User: How does an antibody grip a mostly β-strand surface where small hydrophobic patches lie among glutamates and lysines? The target is large ribosomal subunit protein bL21, and the binder is an Fv.

Target: MYAIIESGGKQYKVQEGSAINVEKLDAEVGTTVEISKVLLVGNDGKVTVGTPVVEGSKVVAKILEHGKAKKVIAFRYKPKKHVRVKKGHRQPYTKIAIESISI

Starting design: VH: EVQLVQSGAEVKKPGASVKVSCKASGYTFTNYTIHWVRQAPGQGLEWIGYILPRSGSTTYRRKFQGRVTMTADTSTSTVYMELSSLRSEDTAVYYCARLGVRGGILLFAYWGQGTLVTVSS VL: DVQVTQSPSSLSASVGDRVTITCRSSQSLQLGDGRNFLSWYLHKPGKAPQLLIYEASTRASGVPDRFSGSGSGTDFTLTISSLQPEDFATYYCQQQMRRPYTFGQGTKVEIK

Folding the sequences together gives this model.
Amino acid sequence: MYAIIESGGKQYKVQEGSAINVEKLDAEVGTTVEISKVLLVGNDGKVTVGTPVVEGSKVVAKILEHGKAKKVIAFRYKPKKHVRVKKGHRQPYTKIAIESISI
Amino acid sequence: EVQLVQSGAEVKKPGASVKVSCKASGYTFTNYTIHWVRQAPGQGLEWIGYILPRSGSTTYRRKFQGRVTMTADTSTSTVYMELSSLRSEDTAVYYCARLGVRGGILLFAYWGQGTLVTVSS
Amino acid sequence: DVQVTQSPSSLSASVGDRVTITCRSSQSLQLGDGRNFLSWYLHKPGKAPQLLIYEASTRASGVPDRFSGSGSGTDFTLTISSLQPEDFATYYCQQQMRRPYTFGQGTKVEIK
């Protein structure tokens, strides 16, 4: 069983036992959060699609850590001008462990 | 220094309720879940559930669902666990414990001293 | 529910002995990043449980080097390399992967 969830304006495919980085959540490490923005649930080939969310479905997740991703050098190549623009960025994230998906 | 201090021992009759307190200090009370675990005589440890004080959100083990209520008072940094419809098998030492974080690692490092609840006719 | 089962339920040992306790989980306790949500506790009557090992193999602060944990997924081991007089107690494993967080039934380590 898997779900597609929305958090922080981004979508993630998750399954029980997943450990993923999401957009930073305002929750303390060691707490459990419930994600109700479940867009889709897939189970044994059957897909339940939300309109816009799958009503009554939730994903329970444990907050493992908050941090910032490795520094990423964002290059914008401008073919007509052959200019390379360097920009440093470290994206804030929250690592979560997926405890359960319920319908 | 993180400390969890529990209320004293209780003696109750079957069918009554008990309310055990757990006063926290030495950390930001609203930021961490408080868990409850019990040990009946001659038995192992049994997890009951937890509360997040910031929101009052609770999760209970199914066997306790409907009989246990956990609450938090942020003004006194105190968590309460109330167990109703007491039976003789609810005789146990009840512990509160805080989920700790060290270097991004989850652990139950902080425990209250325990509260003996005796249920006898 | 995730079940965790300890073996043995009890054992007798002498000071200086090597003691091995196993914990088996009905489901994997390993996350996708390799962490294992399995802890070990020491518990003596009249005292609060004491955390020994977390994440299967990491000793908690102040825990002597004679305690070590190993294993991953579904099979885990606590080893006491040289048993001391203060180590006679009941030992529990606990999973924190999924609610309800469950303890093993305990392993009582007794003086021979």
């Amino acid at each position: 069983m898997y779900a597609i969830i929305e958090s922080g304006g981004k979508q993630y495919k998750v399954q029980e036992g997943s450990a993923i980085n999401v957009e930073k959540l305002d929750a303390e490490v060691g707490t459990t959060v419930e994600i109700s923005k479940v867009l889709l649930v897939g189970n044994d080939g059957k897909v339940t699609v939300g309109t816009p969310v799958v009503e009554g479905s939730k994903v329970v997740a444990k907050i493992l850590e908050h941090g910032k991703a490795k520094k990423v050098i964002a290059f914008r190549y401008k073919p007509k001008k052959h200019v390379r623009v360097k920009k440093g960025h470290r994206q804030p994230y929250t690592k979560i462990a997926i405890e359960s998906i319920s319908i | 220094e993180v400390q969890l201090v529990q209320s004293g021992a209780e003696v109750k009759k079957p069918g009554a309720s008990v309310k055990v307190s757990c006063k926290a200090s030495g950390y930001t009370f609203t930021n961490y879940t408080i868990h409850w675990v019990r040990q009946a005589p001659g038995q192992g440890l049994e997890w009951i559930g937890y509360i997040l004080p910031r929101s009052g959100s609770t999760t209970y083990r199914r066997k306790f669902q409907g009989r246990v209520t956990m609450t938090a008072d942020t003004s006194t940094s105190t968590v309460y666990m109330e167990l109703s419809s007491l039976r003789s098998e609810d005789t146990a030492v009840y512990y509160c414990a805080r989920l700790g974080v060290r270097g991004g690692i989850l652990l139950f490092a902080y425990w209250g001293q325990g509260t003996l609840v005796t249920v006898s006719s | 529910d995730v079940q965790v089962t300890q073996s043995p339920s009890s054992l007798s040992a002498s000071v200086g002995d090597r003691v091995t306790i196993t914990c088996r989980s009905s489901q994997s306790l390993q996350l996708g990043d390799g962490r294992n949500f399995l802890s070990w506790y020491l518990h003596k009557p009249g005292k609060a449980p004491q955390l020994l090992i977390y994440e299967a193999s990491t000793r908690a602060s102040g825990v002597p080097d004679r305690f070590s944990g190993s294993g991953s997924g579904t099979d885990f081991t606590l080893t006491i390399s040289s048993l001391q007089p203060e180590d006679f107690a009941t030992y529990y494993c606990q999973q924190q992967m999924r609610r309800p967080y469950t303890f093993g039934q305990g392993t009582k380590v007794e003086i021979k």

Advisor: In principle, it covers the hydrophobic patches while giving nearby charges a partner or access to water. All structures and outcomes here come from computation, not measurement. Numbering is sequential along each chain, not by an antibody scheme. Binder residues carry VH or VL, and each mutant is compared with the working design, the best so far.

User: VL R99, in CDR-L3, lies against target E99 and forms a salt bridge with it. Determine whether predicted binding rises after VL R99L.

Advisor: Yes, it is predicted to rise sharply, and the replacement enters the working design. The leucine packs against target V60 and S100, and its backbone hydrogen-bonds to that of target E99. The Fv shifts, bringing VH Y50 to target E34 and V60, and VH T58 to target K58. Hydrophobic packing and the new seating probably outweigh the lost salt bridge.

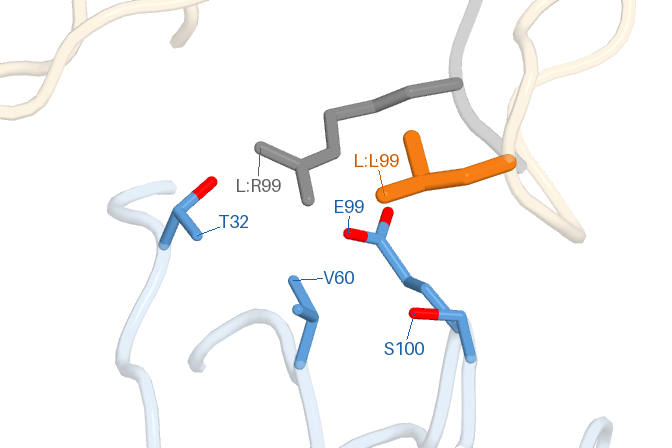
VL R99L is shown with target T32, V60, E99 and S100, with the old side chain gray, the new one orange and target residues blue. In every panel, a dashed line is a polar contact in that particular model; only those that persist from model to model count as bonds in the text.

User: VH T33, in CDR-H1, rests on target T32. Frankly, is VH T33Y good or bad news for binding?

Advisor: Bad news: predicted binding suffers greatly, so threonine stays. No reliable binding mode emerges, perhaps because the ring has too little room.

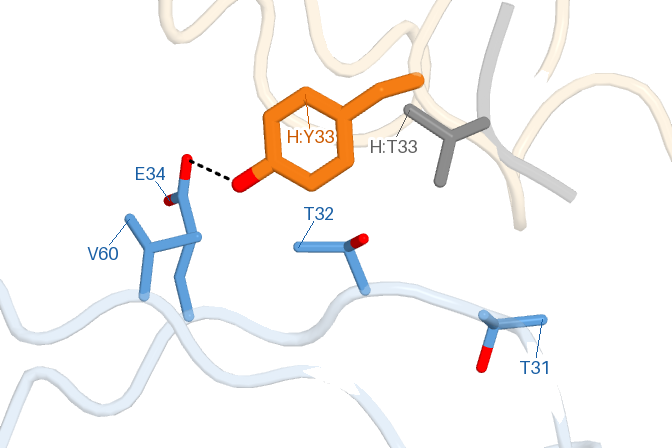
VH T33Y is shown with target T31, T32, E34 and V60.

User: VL L31, in CDR-L1, covers target A19 and A97. Rate VL L31N as positive, negative or null for predicted affinity.

Advisor: Strongly negative, most likely, and it is dropped. The complex becomes uncertain. A polar amide is presumably a poor match for two alanine methyl groups.

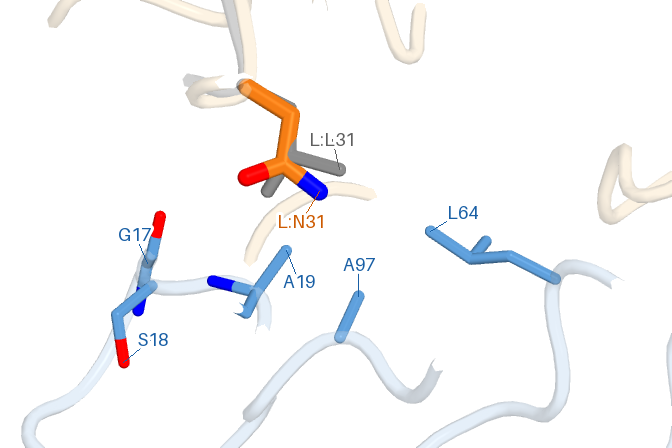
VL L31N is shown with target G17, S18, A19, L64 and A97.

User: VL R98, in CDR-L3, leans on target E16. Determine whether binding rises after VL R98K.

Advisor: No, predicted binding stays about flat, and arginine remains. Lysine also lies against target E16, suggesting that either long, positive side chain serves. Elsewhere, VH L52 loses contact with target T32 at no evident cost.

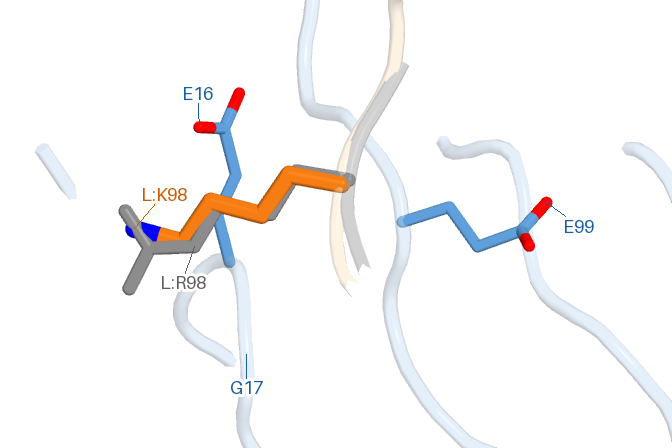
VL R98K is shown with target E16, G17 and E99.

User: VH R102, in CDR-H3, only grazes target E28. Is VH R102N good or bad news?

Advisor: It is neutral news for predicted binding, and is not kept. Asparagine finds no lasting target contact, and the arginine apparently contributes little.

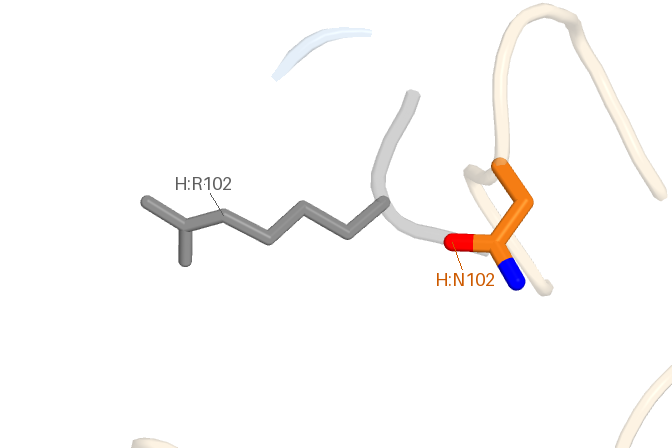
The site of VH R102N is shown close up.

User: Back at VL L31, over target A19 and A97, how does VL L31R rate for predicted affinity?

Advisor: Strongly negative, most likely, so leucine stays. The Fv cannot be placed with confidence. Since asparagine and arginine both fare badly, this patch seems to need a hydrophobic partner.

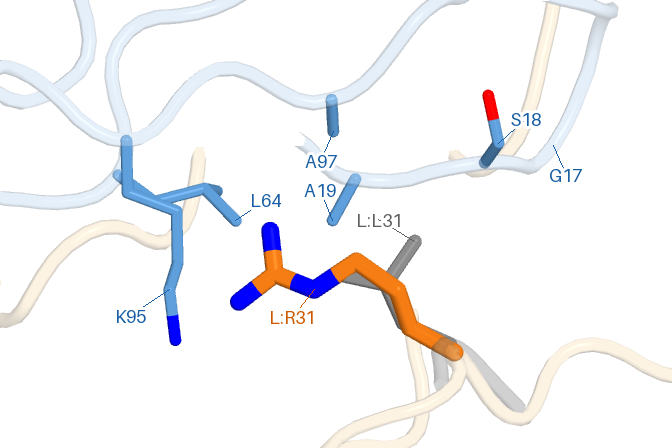
VL L31R is shown with target G17, S18, A19, L64, K95 and A97.

User: VH L52, in CDR-H2, sits against target T32 and E34. Does binding rise after VH L52F?

Advisor: No, it is predicted to fall steeply, and leucine is retained. There is no dependable structure to inspect. Phenylalanine is also hydrophobic, so its bulk or flat shape may be the trouble.

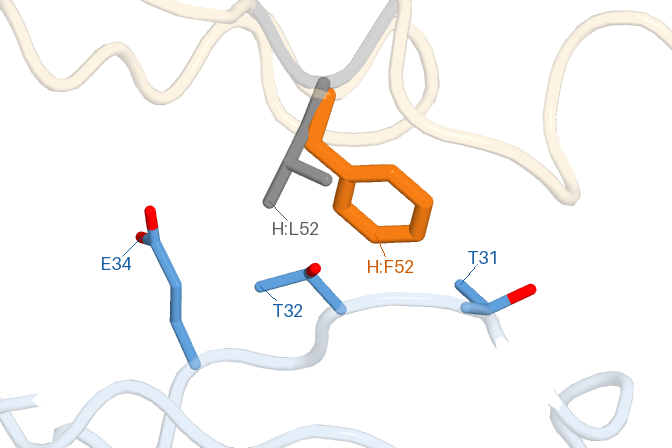
VH L52F is shown with target T31, T32 and E34.

User: VH T58, in CDR-H2, makes a backbone hydrogen bond to target K58. What is the news on VH T58N?

Advisor: Neutral: modelled binding is about the same, and threonine stays. The hydrogen bond persists, probably because it does not depend on the side chain. VL R98 gains a salt bridge to target E16 without apparent benefit.

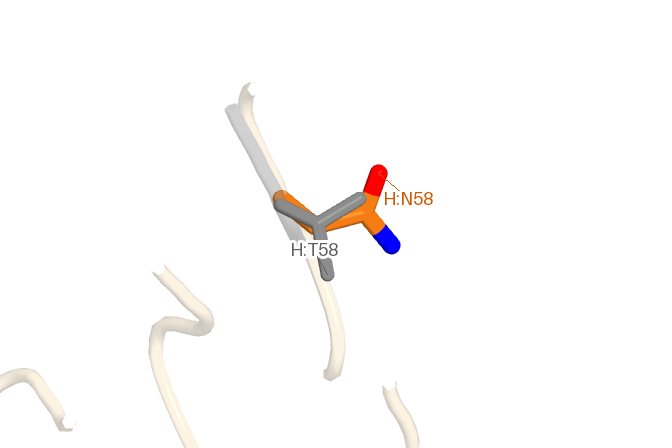
The site of VH T58N is shown close up.

User: VL D33, in CDR-L1, forms a salt bridge with target K95. Rate VL D33Y for predicted affinity.

Advisor: Strongly negative, most likely, so aspartate remains. No convincing arrangement of the complex appears. Tyrosine removes the charge and adds bulk, and either could be responsible.

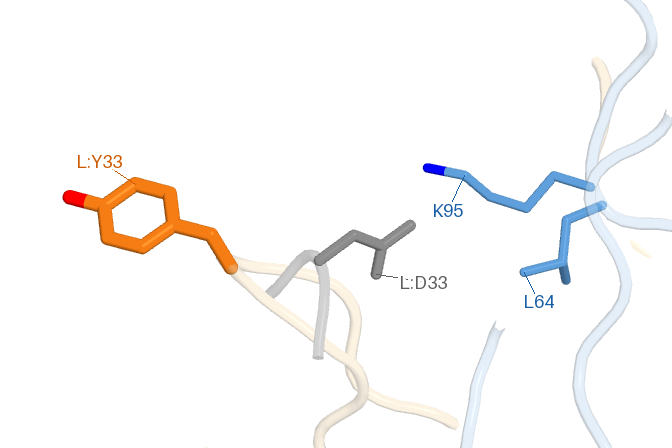
VL D33Y is shown with target L64 and K95.

User: VH Y50, in CDR-H2, contacts target T32 and V60 and hydrogen-bonds to target E34. Determine whether binding rises after VH Y50Q.

Advisor: No, predicted binding falls a long way, and the mutant is set aside. Its placement is unreliable. Glutamine can form hydrogen bonds, but probably cannot replace the ring's broad packing surface.

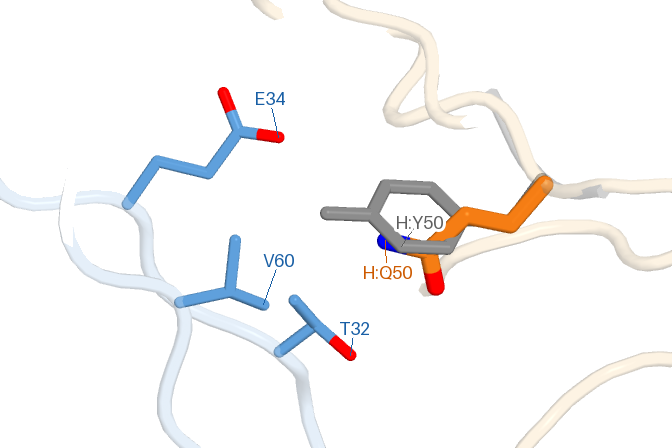
VH Y50Q is shown with target T32, E34 and V60.

User: VH L99, in CDR-H3, just brushes target G30 and T32. Frankly, is VH L99D good or bad news?

Advisor: Good news: predicted binding rises, and the replacement joins the working design. Aspartate makes only glancing contact with target G30, T31, T32 and K62. VH I105 now packs against target L64, while VL Q96 loses its backbone hydrogen bond to target K62. A negative charge near that lysine may help, though such light contacts do not settle the cause.

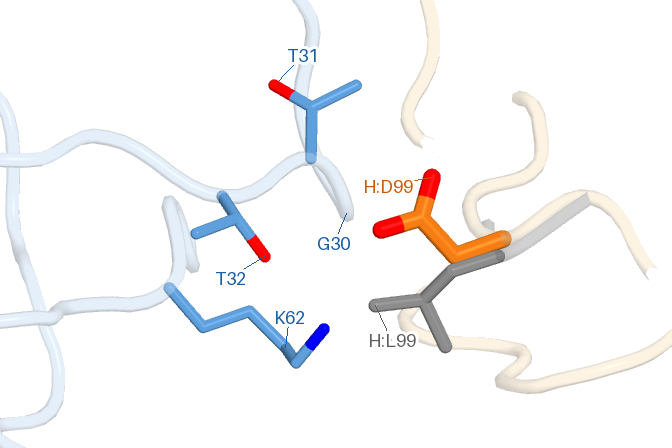
VH L99D is shown with target G30, T31, T32 and K62.

User: VL G32, in CDR-L1, scarcely reaches target G17. Rate VL G32N for predicted affinity.

Advisor: Positive, most likely, and it is carried forward. Asparagine lies against target S18 and hydrogen-bonds to the backbone of target A19. Its amide seems to satisfy an exposed backbone group on this strand, which glycine has no side chain to reach.

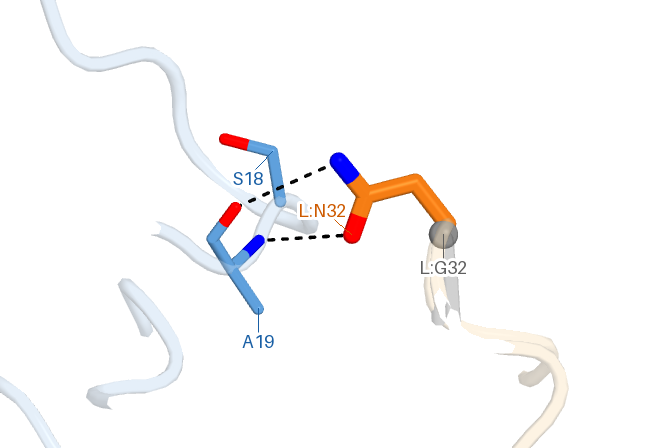
VL G32N is shown with target S18 and A19.

User: VL T58, in CDR-L2, has no consistent contact with the target. Does binding rise after VL T58K?

Advisor: No, computed binding stays roughly level, and the working design is unchanged. Lysine does not engage the target either, so the position probably lies outside the interface.

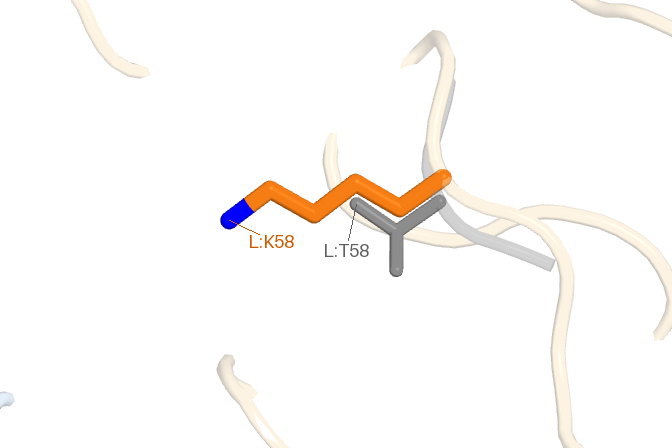
The site of VL T58K is shown close up.

User: VL Y101, in CDR-L3, rests against target E99 and hydrogen-bonds to it. Is VL Y101R good or bad news?

Advisor: Bad news: predicted binding suffers, so tyrosine stays. Arginine forms a salt bridge with target E99 but also comes close to the positive target K62. VH Y32 gains a hydrogen bond to target E28, while VH N31, VH Y50 and VH T59 lose contacts with target E28, T32 and E34, respectively. Repulsion and those losses plausibly outweigh the gains.

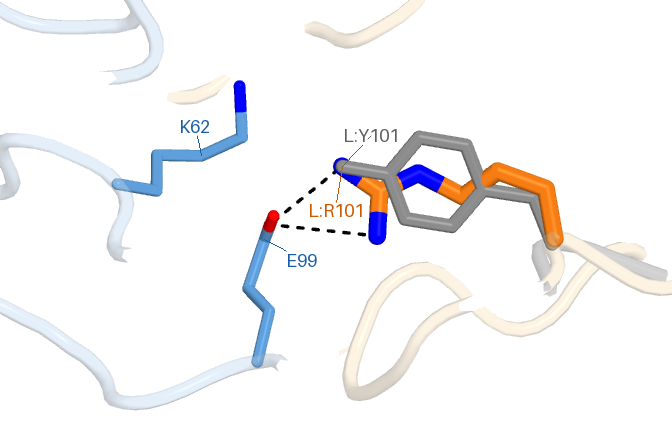
VL Y101R is shown with target K62 and E99.

User: VH T33 now hydrogen-bonds to target T31 through both backbone and side chain. Rate VH T33L for predicted affinity.

Advisor: Strongly negative, most likely, and it is dropped. Leucine touches target T32, but both hydrogen bonds disappear. VH N31 and VH Y32 also lose their packing against target E28, as does VH Y50 against target T32. Together with the tyrosine mutant, this suggests a need for a small, polar side chain.

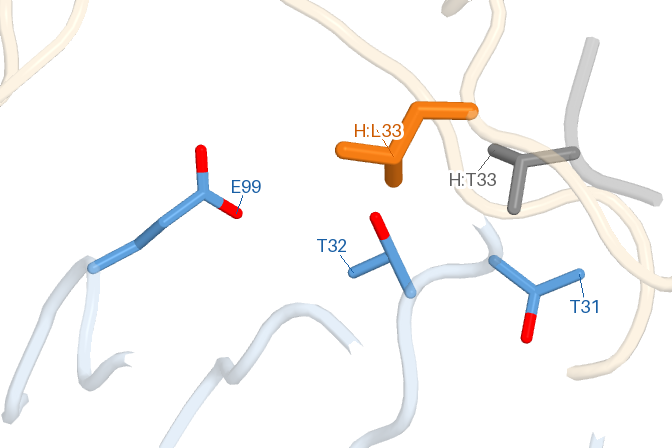
VH T33L is shown with target T31, T32 and E99.

User: VH Y50 now lies across target T32, E34 and V60, still hydrogen-bonded to the glutamate. Determine whether binding rises after VH Y50H.

Advisor: No, it is predicted to fall, and tyrosine remains. Histidine only skims target T32 and V60 and makes no bond to target E34. VH T59 loses its own bond to that glutamate, and VH Y32 its packing against target E28. Like glutamine, histidine probably lacks tyrosine's combination of reach and surface.

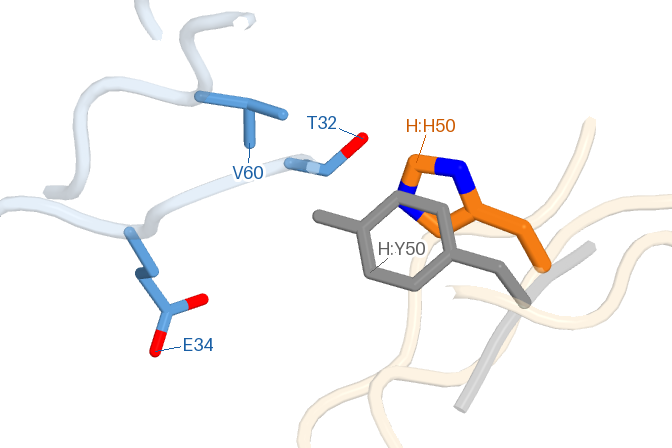
VH Y50H is shown with target T32, E34 and V60.

User: Which design is best overall?

Advisor: The one carrying VL R99L + VH L99D + VL G32N. It is predicted to bind far better than the starting design, and its interface is modelled with confidence. In this complex, VH D99 hydrogen-bonds to target T31 and forms a salt bridge with target K62, which supports the charge explanation.

Final design: VH: EVQLVQSGAEVKKPGASVKVSCKASGYTFTNYTIHWVRQAPGQGLEWIGYILPRSGSTTYRRKFQGRVTMTADTSTSTVYMELSSLRSEDTAVYYCARDGVRGGILLFAYWGQGTLVTVSS VL: DVQVTQSPSSLSASVGDRVTITCRSSQSLQLNDGRNFLSWYLHKPGKAPQLLIYEASTRASGVPDRFSGSGSGTDFTLTISSLQPEDFATYYCQQQMRLPYTFGQGTKVEIK

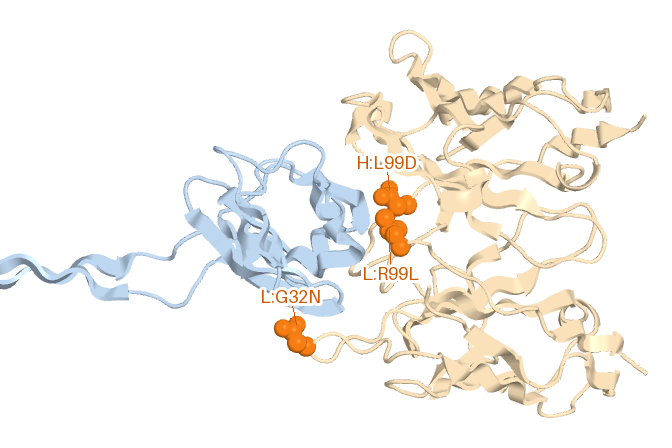
The whole final complex is shown with the target pale blue, the binder pale orange and the side chains that differ from the start as orange spheres.

User: What does this target want from a binder?

Advisor: The predictions favor aliphatic side chains of moderate size at three places: VL L99 on target V60 and S100, VL L31 on target A19 and A97, and VH L52 on target T32 and E34. They favor tyrosine where packing and a hydrogen bond to glutamate go together, with VH Y50 at target E34 and VL Y101 at target E99. Compact polar residues suit the strands, with VH T33 bonding to target T31 and VL N32 to the backbone of target A19. Aspartates meet the lysines, VL D33 at target K95 and VH D99 at target K62.

The predictions disfavor extra bulk at VH T33 or VH L52, polar or charged replacements for VL L31, shorter side chains at VH Y50, and trading VL D33 for an aromatic ring. The replacements at VH T58, VH R102, VL T58 and VL R98 make little difference. A salt bridge is best judged with its surroundings: arginine can pair with target E99 from VL position 99 or 101, yet at both an uncharged residue that packs well gives better predicted binding.